Reading side-chain swaps in a helical minibinder

How can a binder grip a surface built largely from loops, where nonpolar side chains lie among exposed backbone groups and charged residues? It must cover the oily patches while compensating any polar group that it strips of water. This is the problem posed by our target, a secretion system C-terminal sorting domain-containing protein.

Target sequence: MKKYIHFILTSFITLNLGLASCNKTAEEDKLCTSFTSAPVVKVEGAKTAAVNQTIALIVSFPCFSSCGNFGNYQQTVTGNTTIINVMAKYQGCICTQDVPTRQSIYNFSASQPGIYYLKFLQTANAYLIDTITVQ

Starting minibinder, 93 residues: SKKQSMILVEYMLNFIPQQSKNIKREIRKYQKKLKNKKLSKEKRKEIKERIKLLRRQKKDMIIYNFDTILKLLREYGKDTKEVEKLYKYYLKN

Computed backbone of the complex, before any changes:
Amino acid sequence: MKKYIHFILTSFITLNLGLASCNKTAEEDKLCTSFTSAPVVKVEGAKTAAVNQTIALIVSFPCFSSCGNFGNYQQTVTGNTTIINVMAKYQGCICTQDVPTRQSIYNFSASQPGIYYLKFLQTANAYLIDTITVQ
Amino acid sequence: SKKQSMILVEYMLNFIPQQSKNIKREIRKYQKKLKNKKLSKEKRKEIKERIKLLRRQKKDMIIYNFDTILKLLREYGKDTKEVEKLYKYYLKN
Repeated sequence: MKKYIHFILTSFITLNLGLASCNKTAEEDKLCTSFTSAPVVKVEGAKTAAVNQTIALIVSFPCFSSCGNFGNYQQTVTGNTTIINVMAKYQGCICTQDVPTRQSIYNFSASQPGIYYLKFLQTANAYLIDTITVQ
Repeated sequence: SKKQSMILVEYMLNFIPQQSKNIKREIRKYQKKLKNKKLSKEKRKEIKERIKLLRRQKKDMIIYNFDTILKLLREYGKDTKEVEKLYKYYLKN
């Protein structure tokens, strides 16, 4: 029993030294930073809201490596129409090659009753339109 | 679906040049560090191994994304000539 305890403790110390090396890898993952538009493939949530009620929509989009995650929304409001572009943030140069689907929350509210059109960019010529009735 | 596949093709074609540029920039930074004659033998070896990993990552990214794009284009009977030219370019550069 004492022999196995000493072996386990030695392996634990070695694993801790490996974690220190991982810190260098984590700092290098901040390298290769860029933002790229990502196509919205699904929007889920309520289709109605009260005046001044905030509703949370779940927005799904693909990234083109394991290093891609939600970055930010860019949006342009014109009357009751909002054009929304998801900017994916890619961080790191060493990535798994896959197409993971990510999700982010989009918060919507309006101070006036009406029908609102949320146009989520898919391509230069295509949107996924989510229509919200505010009353 | 065909629509979703063509959207992916468009975004992969935009992703490849951006990621290639980013990886090449990081390789150049490490190549500059190798010019420091005061580097220890251990640090010099570490930098050389890092450059090797970045070169492999760039090549693997190019191959995976272009092979996926070409598969999708062929599946839907789309012309592949321009993408094949880009593929050759990015494998060399």

The binder meets the target with its first two helices. Each round makes one or more swaps in the best binder so far, called the template, and compares the result with it. All structures and binding effects here are inferred by computation, not measured.

Problem 1. Gln18, in binder helix 1, hydrogen-bonds to target Thr36. What does Gln18Val do?

Solution. Predicted binding is about the same, and the template stays. Valine only grazes target Ser34 and Thr36, while binder Leu53 picks up target Ile94. The lost hydrogen bond seems to offer little net benefit.

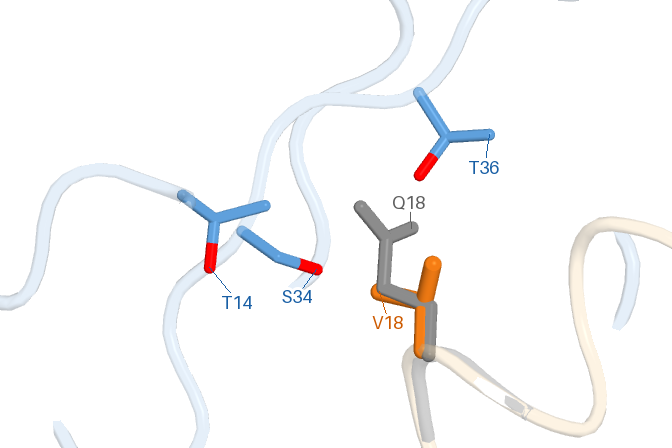
Gln18Val near target Ser34 and Thr36, with the old binder overlaid on the new pose (old side chain gray, new orange, target residues blue). Each close-up shows one of several predicted models, with close polar atoms joined by dashes; the text follows the consensus of the predictions, so the two can differ.

Problem 2. Met12, in binder helix 1, rests against target Phe64. How does Met12Val fare?

Solution. Predicted binding is far weaker, so methionine stays. The variant has no reliable placement on the target, leaving no contacts to interpret. Short, branched valine may be unable to reach the ring as flexible methionine does.

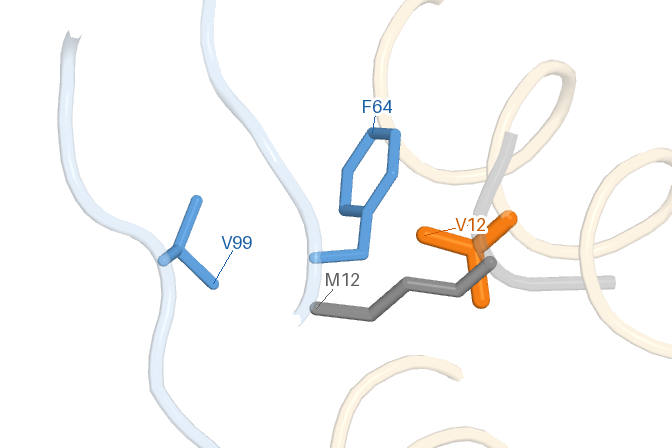
Met12Val with target Phe64 and Val99.

Problem 3. Lys29, in binder helix 1, makes no lasting contact with the target. What follows from Lys29His?

Solution. The calculation favors the swap, and His29 enters the template. It lies against target Leu31, whose backbone now hydrogen-bonds with binder Arg25. Binder Ile23 and Leu53 also meet target Cys93 and Ile94, respectively. A compact ring probably settles on leucine more readily than a mobile, charged lysine does.

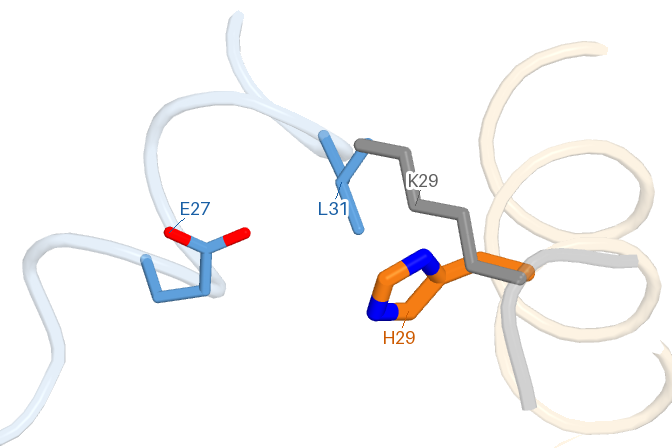
Lys29His beside target Glu27 and Leu31.

Problem 4. Gln57, in binder helix 2, touches target Ile94 and Cys95 and hydrogen-bonds to the latter's backbone. What is the effect of Gln57Ala?

Solution. The calculation has no clear preference, so Gln57 remains. Alanine still touches target Ile94; binder Leu53 loses that contact, and binder Glu26 gains target Cys32. The glutamine's hydrogen bond may only repay the cost of removing water from its partners.

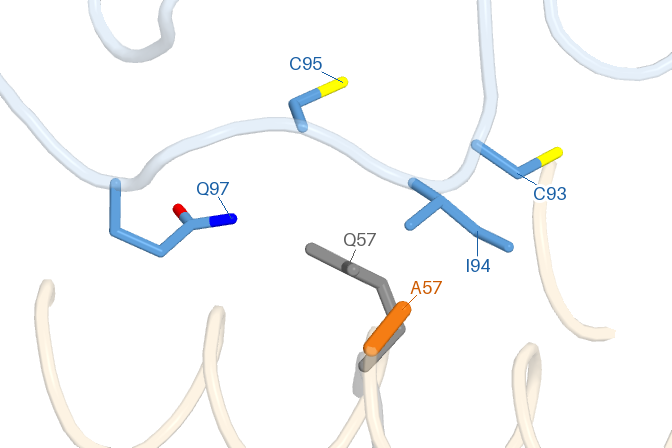
Gln57Ala with target Cys93, Ile94 and Cys95.

Problem 5. Tyr11, in binder helix 1, covers target Ser37, Ala38, Pro39, Phe64 and Gln122, and hydrogen-bonds to the Gln122 backbone. What happens with Tyr11Gly?

Solution. Predicted binding is stronger, and Gly11 is carried forward. Glycine scarcely reaches target Phe64, but binder Glu10 gains a hydrogen bond to the backbone of target Ala124. Binder Glu26 meets target Cys32, while binder Tyr64 leaves target Asp98. Removing the ring may let the helix seat better: a side chain can touch a great deal and still fit awkwardly.

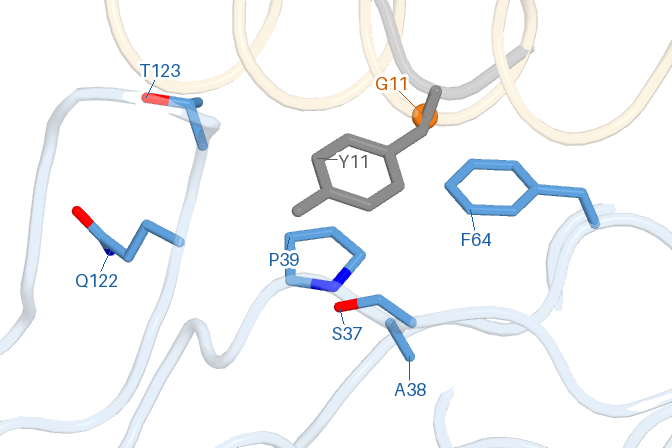
Tyr11Gly among target Pro39, Phe64 and Gln122.

Problem 6. Tyr64, in binder helix 2, leans on target Gln97. How does Tyr64Ala compare?

Solution. It is disfavored by the calculation, and tyrosine is kept. Alanine still touches target Gln97, so the contacts alone do not explain the loss. A methyl group presumably covers less surface than a ring.

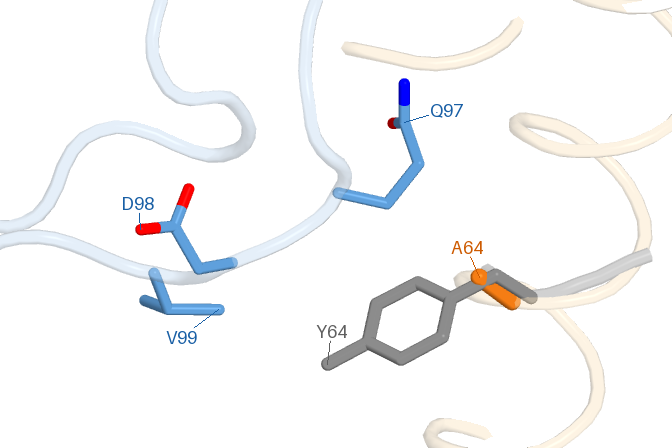
Tyr64Ala near target Gln97, Asp98 and Val99.

Problem 7. Leu8, in binder helix 1, sits against target Pro62 and Phe64. What comes of Leu8Pro?

Solution. Predicted binding weakens, so Leu8 stays. Proline keeps target Phe64 but loses Pro62. Binder Glu26 also leaves target Cys32, although binder Gln18 and Tyr64 regain target Thr36 and Asp98, respectively. Proline has less reach and lacks the backbone NH used in helical hydrogen bonding; either could matter.

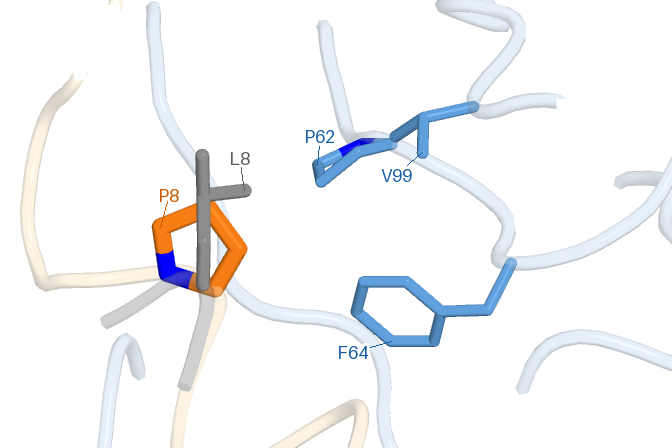
Leu8Pro with target Pro62 and Phe64.

Problem 8. Glu26, in binder helix 1, lies on target Cys32 and Cys93. What does Glu26Arg bring?

Solution. Predicted binding is much weaker, and the swap is dropped. Arginine touches target Leu31 and Cys93 and hydrogen-bonds to the Cys93 backbone, but the binder shifts. Its His29 trades target Glu28 for Glu27, its Lys33 loses a salt bridge to Glu28, and its Ile23 leaves Cys93. A long, positive side chain seems to fit this largely nonpolar patch only at its neighbors' expense.

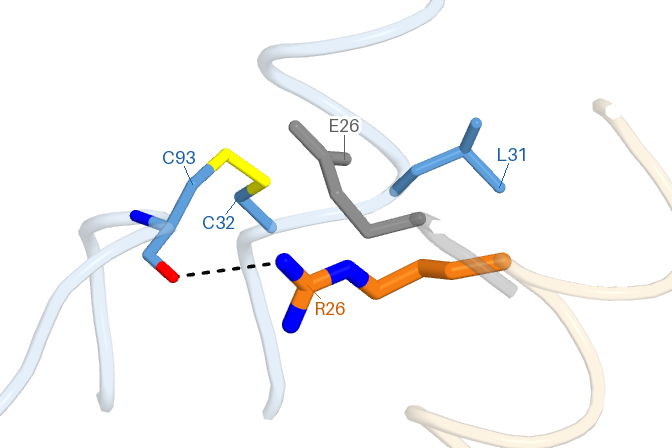
Glu26Arg beside target Leu31, Cys32 and Cys93.

Problem 9. Phe15, in binder helix 1, meets the rings of target Phe64 and Tyr90. Where does Phe15Tyr stand?

Solution. It is about level in the calculation, and Phe15 remains. Tyrosine preserves the ring contacts and adds a hydrogen bond to target Ser65. The shared aromatic ring probably does the useful work.

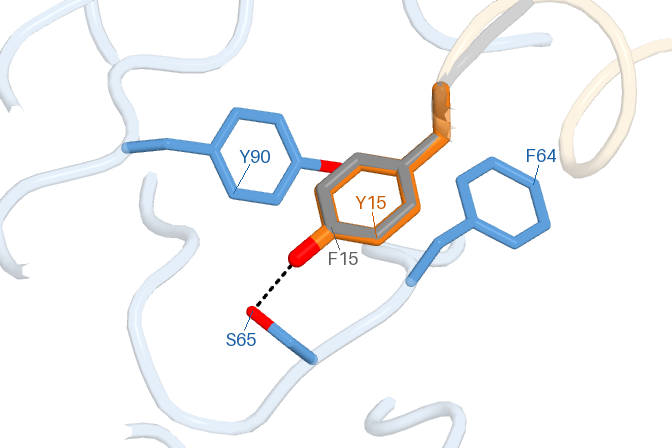
Phe15Tyr with target Phe64, Ser65 and Tyr90, the old binder overlaid on the new pose.

Problem 10. Binder Gln57 now touches target Cys93 and Ile94 and hydrogen-bonds to the Cys95 backbone. How does Gln57Lys perform?

Solution. The calculation strongly disfavors it, leaving the template as it is. Lysine touches target Cys93 and bonds to the Gly92 backbone in a shifted pose. Binder Leu8 loses target Phe64, and binder Ile23 and Glu26 lose target Cys93. Accommodating a long, charged chain at this loop apparently disturbs helix 1.

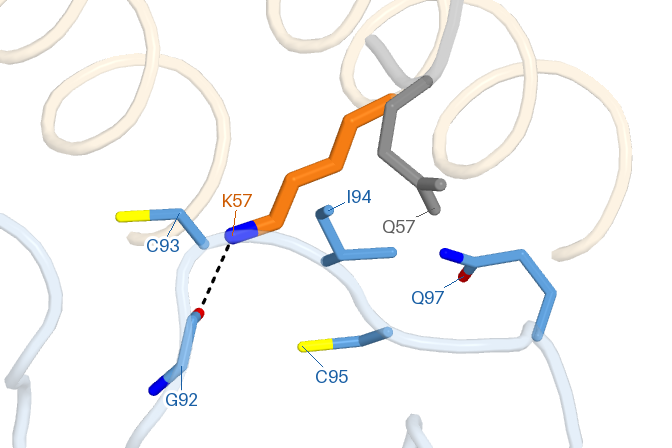
Gln57Lys near target Gly92, Cys93, Ile94 and Cys95.

Problem 11. Ile23, in binder helix 1, contacts target Cys93. What results from Ile23Tyr?

Solution. Predicted binding hardly changes, and isoleucine is retained. Tyrosine keeps target Cys93 and hydrogen-bonds to its backbone. The pose shifts: binder Gln19 replaces Asn22 in bonding to target Ser34, while binder His29 and Lys33 lose their links to target Glu28. Gains and losses may cancel.

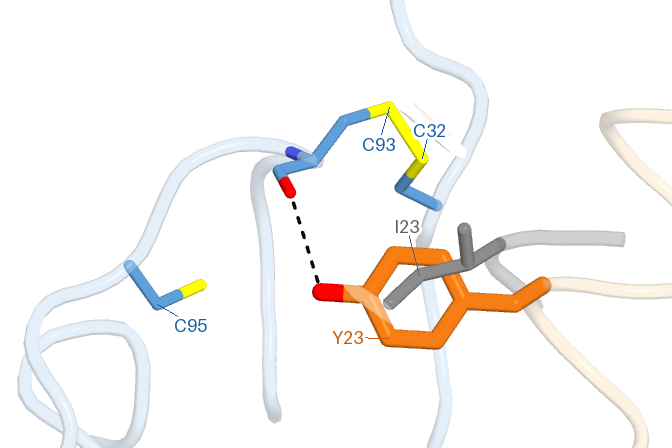
Ile23Tyr among target Cys32, Cys93 and Cys95.

Problem 12. Binder Gly11 just brushes target Phe64, while its neighbor Met12 presses against that ring. What is the outcome of Gly11Asn/Met12Gly?

Solution. The pair gives far weaker predicted binding and is set aside. Asn11 touches target Pro39 and Phe64 and bonds to the Gln122 backbone, whereas Gly12 hardly reaches Phe64. Binder Glu10 and His29 lose their hydrogen bonds to target Ala124 and Glu28, respectively. Round 2 makes the missing methionine a plausible cause, but these swaps are not separated.

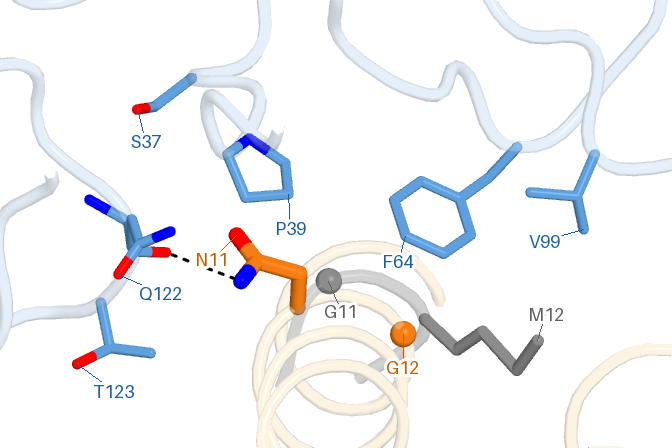
Gly11Asn/Met12Gly with target Pro39, Phe64 and Gln122.

Problem 13. Binder Gln57 lies along target Cys93 and Ile94, bonded to the Cys95 backbone. What about Gln57Trp?

Solution. It is heavily disfavored by the calculation and is not kept. Tryptophan spreads over target Ile94, Cys95 and Gln97, and the pose moves. Binder Asn22 gains packing against target Ser34, but binder Met61 loses target Gln97 and binder His29 loses its bond to target Glu28. With alanine tolerated and lysine disfavored, the likely lesson is that there is little room beyond glutamine's size.

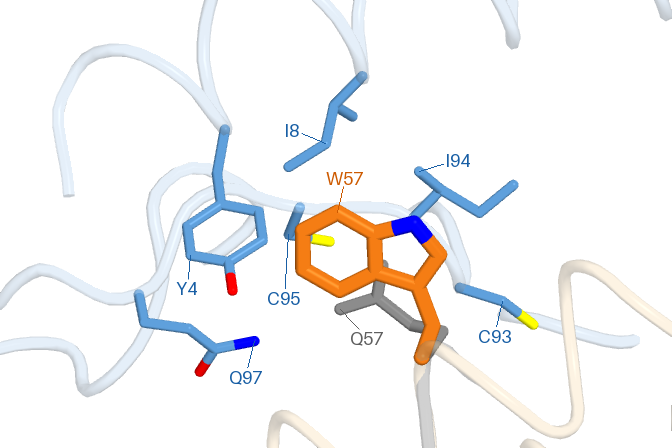
Gln57Trp near target Ile94, Cys95 and Gln97, the old binder overlaid on the new pose.

Problem 14. Binder Glu26 touches target Cys32 and Cys93, while binder Gln57 contacts target Cys93, Ile94 and the Cys95 backbone. How does Glu26Leu/Gln57Ala fare?

Solution. Predicted binding is stronger, and both swaps join the template. Leu26 contacts target Glu28, Leu31, Cys32 and Cys93; Ala57 only skims Cys93 and Ile94. Binder His29 and Lys33 switch their polar links from target Glu28 to Glu27, binder Phe15 gains target Ser65, and binder Leu54 leaves target Cys93. Leucine plausibly covers the patch without the cost of burying a charge. The neutral result in round 4 points toward Leu26, but that template was different, so the swaps may cooperate.

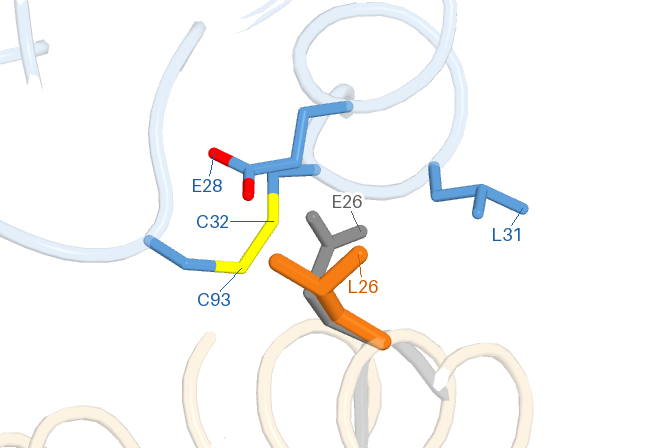
Glu26Leu with target Glu28, Leu31, Cys32 and Cys93, the old binder overlaid on the new pose.

Problem 15. Gln31, in binder helix 1, has no regular target partner; Leu53, in helix 2, rests on target Ile94. What does Gln31Glu/Leu53Glu do?

Solution. Predicted binding stays much the same, and neither swap is adopted. Glu31 remains uninvolved, and Glu53 only grazes target Ile94. Binder Ile7 also loses target Gln122. The leucine contact appears dispensable, at least in this pairing.

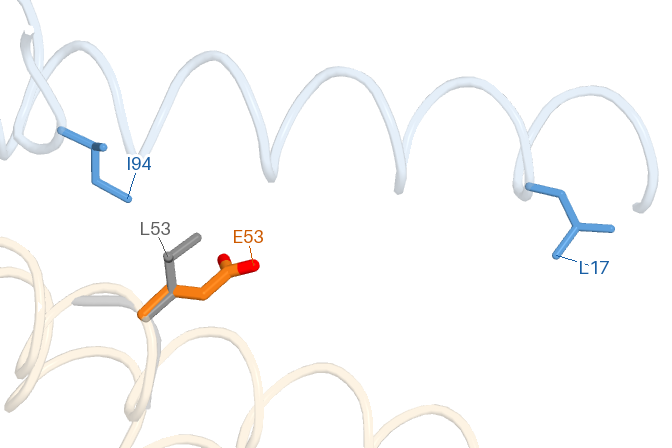
Leu53Glu with target Leu17 and Ile94.

Problem 16. Leu72 and Glu75, in binder helix 2, make no persistent target contacts. What follows from Leu72Ile/Glu75Asp?

Solution. The calculation rates the pair about equal to the template, which stands. Neither new residue engages the target, and each keeps its predecessor's chemical character, which probably explains the result.

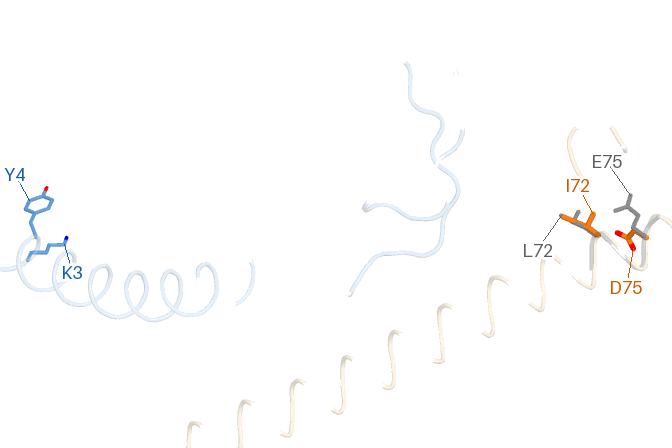
Leu72Ile/Glu75Asp with target Lys3 and Tyr4.

Problem 17. Ser1, in the loop at the binder's amino terminus, has no settled target contact. What is the effect of Ser1Gln?

Solution. Predicted binding is essentially unchanged, so serine stays. Glutamine finds no lasting partner either, suggesting that its extra reach is of little use here.

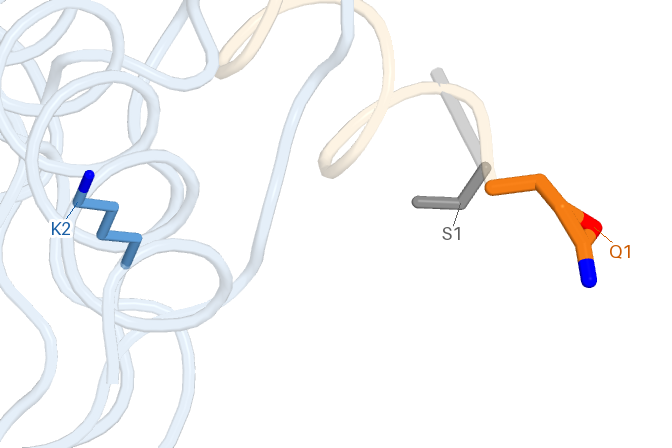
Ser1Gln with target Lys2.

Problem 18. Binder Glu75 has no consistent partner on the target. What happens when Glu75Ser removes its charge?

Solution. The calculation is indifferent, and glutamate remains. Serine also stays out of the interface, so the charge here seems unimportant.

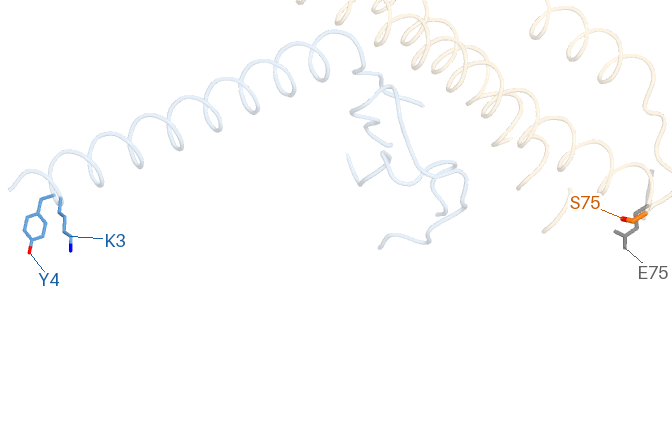
Glu75Ser with target Lys3 and Tyr4.

Problem 19. Binder Phe15 touches target Phe64, Ser65 and Tyr90, and binder Tyr64 touches target Gln97. How does Phe15Tyr/Tyr64Phe compare?

Solution. Predicted binding is comparable, and the template is kept. Both rings hold their contacts, and Tyr15 adds a hydrogen bond to target Ser65. Together with rounds 6 and 9, this suggests that the rings matter more than their hydroxyls.

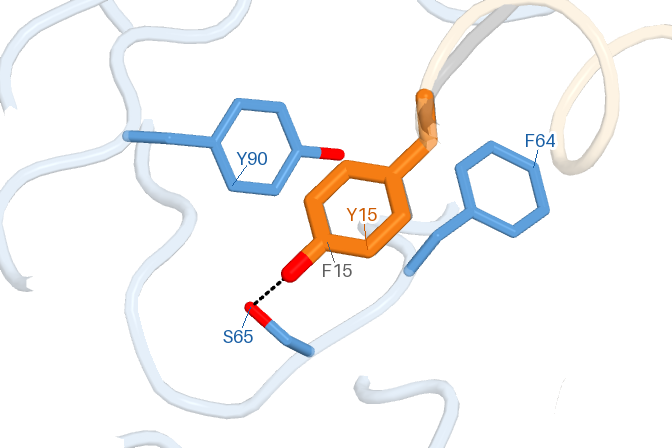
Phe15Tyr beside target Phe64, Ser65 and Tyr90.

The best design in the series is the template from round 14, carrying Tyr11Gly/Glu26Leu/Lys29His/Gln57Ala. Its predicted binding is far stronger than that of the start, and its interface is modelled with confidence.

Final sequence: SKKQSMILVEGMLNFIPQQSKNIKRLIRHYQKKLKNKKLSKEKRKEIKERIKLLRRAKKDMIIYNFDTILKLLREYGKDTKEVEKLYKYYLKN

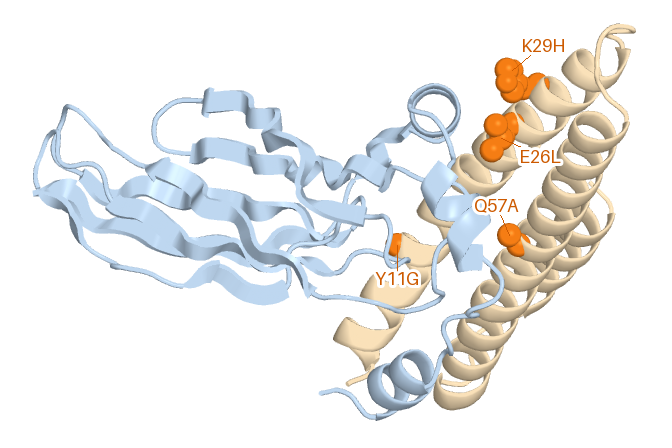
The whole final complex, with the target pale blue, the binder pale orange and side chains that differ from the start as orange spheres.

What does this target want from a binder? Around target Pro62, Phe64 and Tyr90, the predictions favor a nonpolar face on binder helix 1: leucine at 8, long and flexible methionine at 12, and an aromatic ring at 15, with glycine preferred to tyrosine at 11. Around target Leu31, Cys32 and Cys93, they favor histidine at binder position 29 and leucine at 26, the latter tested together with alanine at 57. On helix 2, they favor an aromatic ring at 64 against target Gln97.

Polar contacts border this packing in the final model. Binder Glu10, Gln19 and Arg25 bond to the target backbone, and binder Lys33 and Arg50 form salt bridges with target Glu27 and Glu28, respectively, although no round swaps these residues. Extra hydrogen bonds from binder positions 15 and 23 bring no predicted gain, nor do the swaps outside the interface.

The predictions favor avoiding proline at binder position 8, short side chains at 12, arginine at 26, lysine or tryptophan at 57, and alanine at 64. Above all, they favor side chains that fit their own patch while letting the rest of the binder stay seated.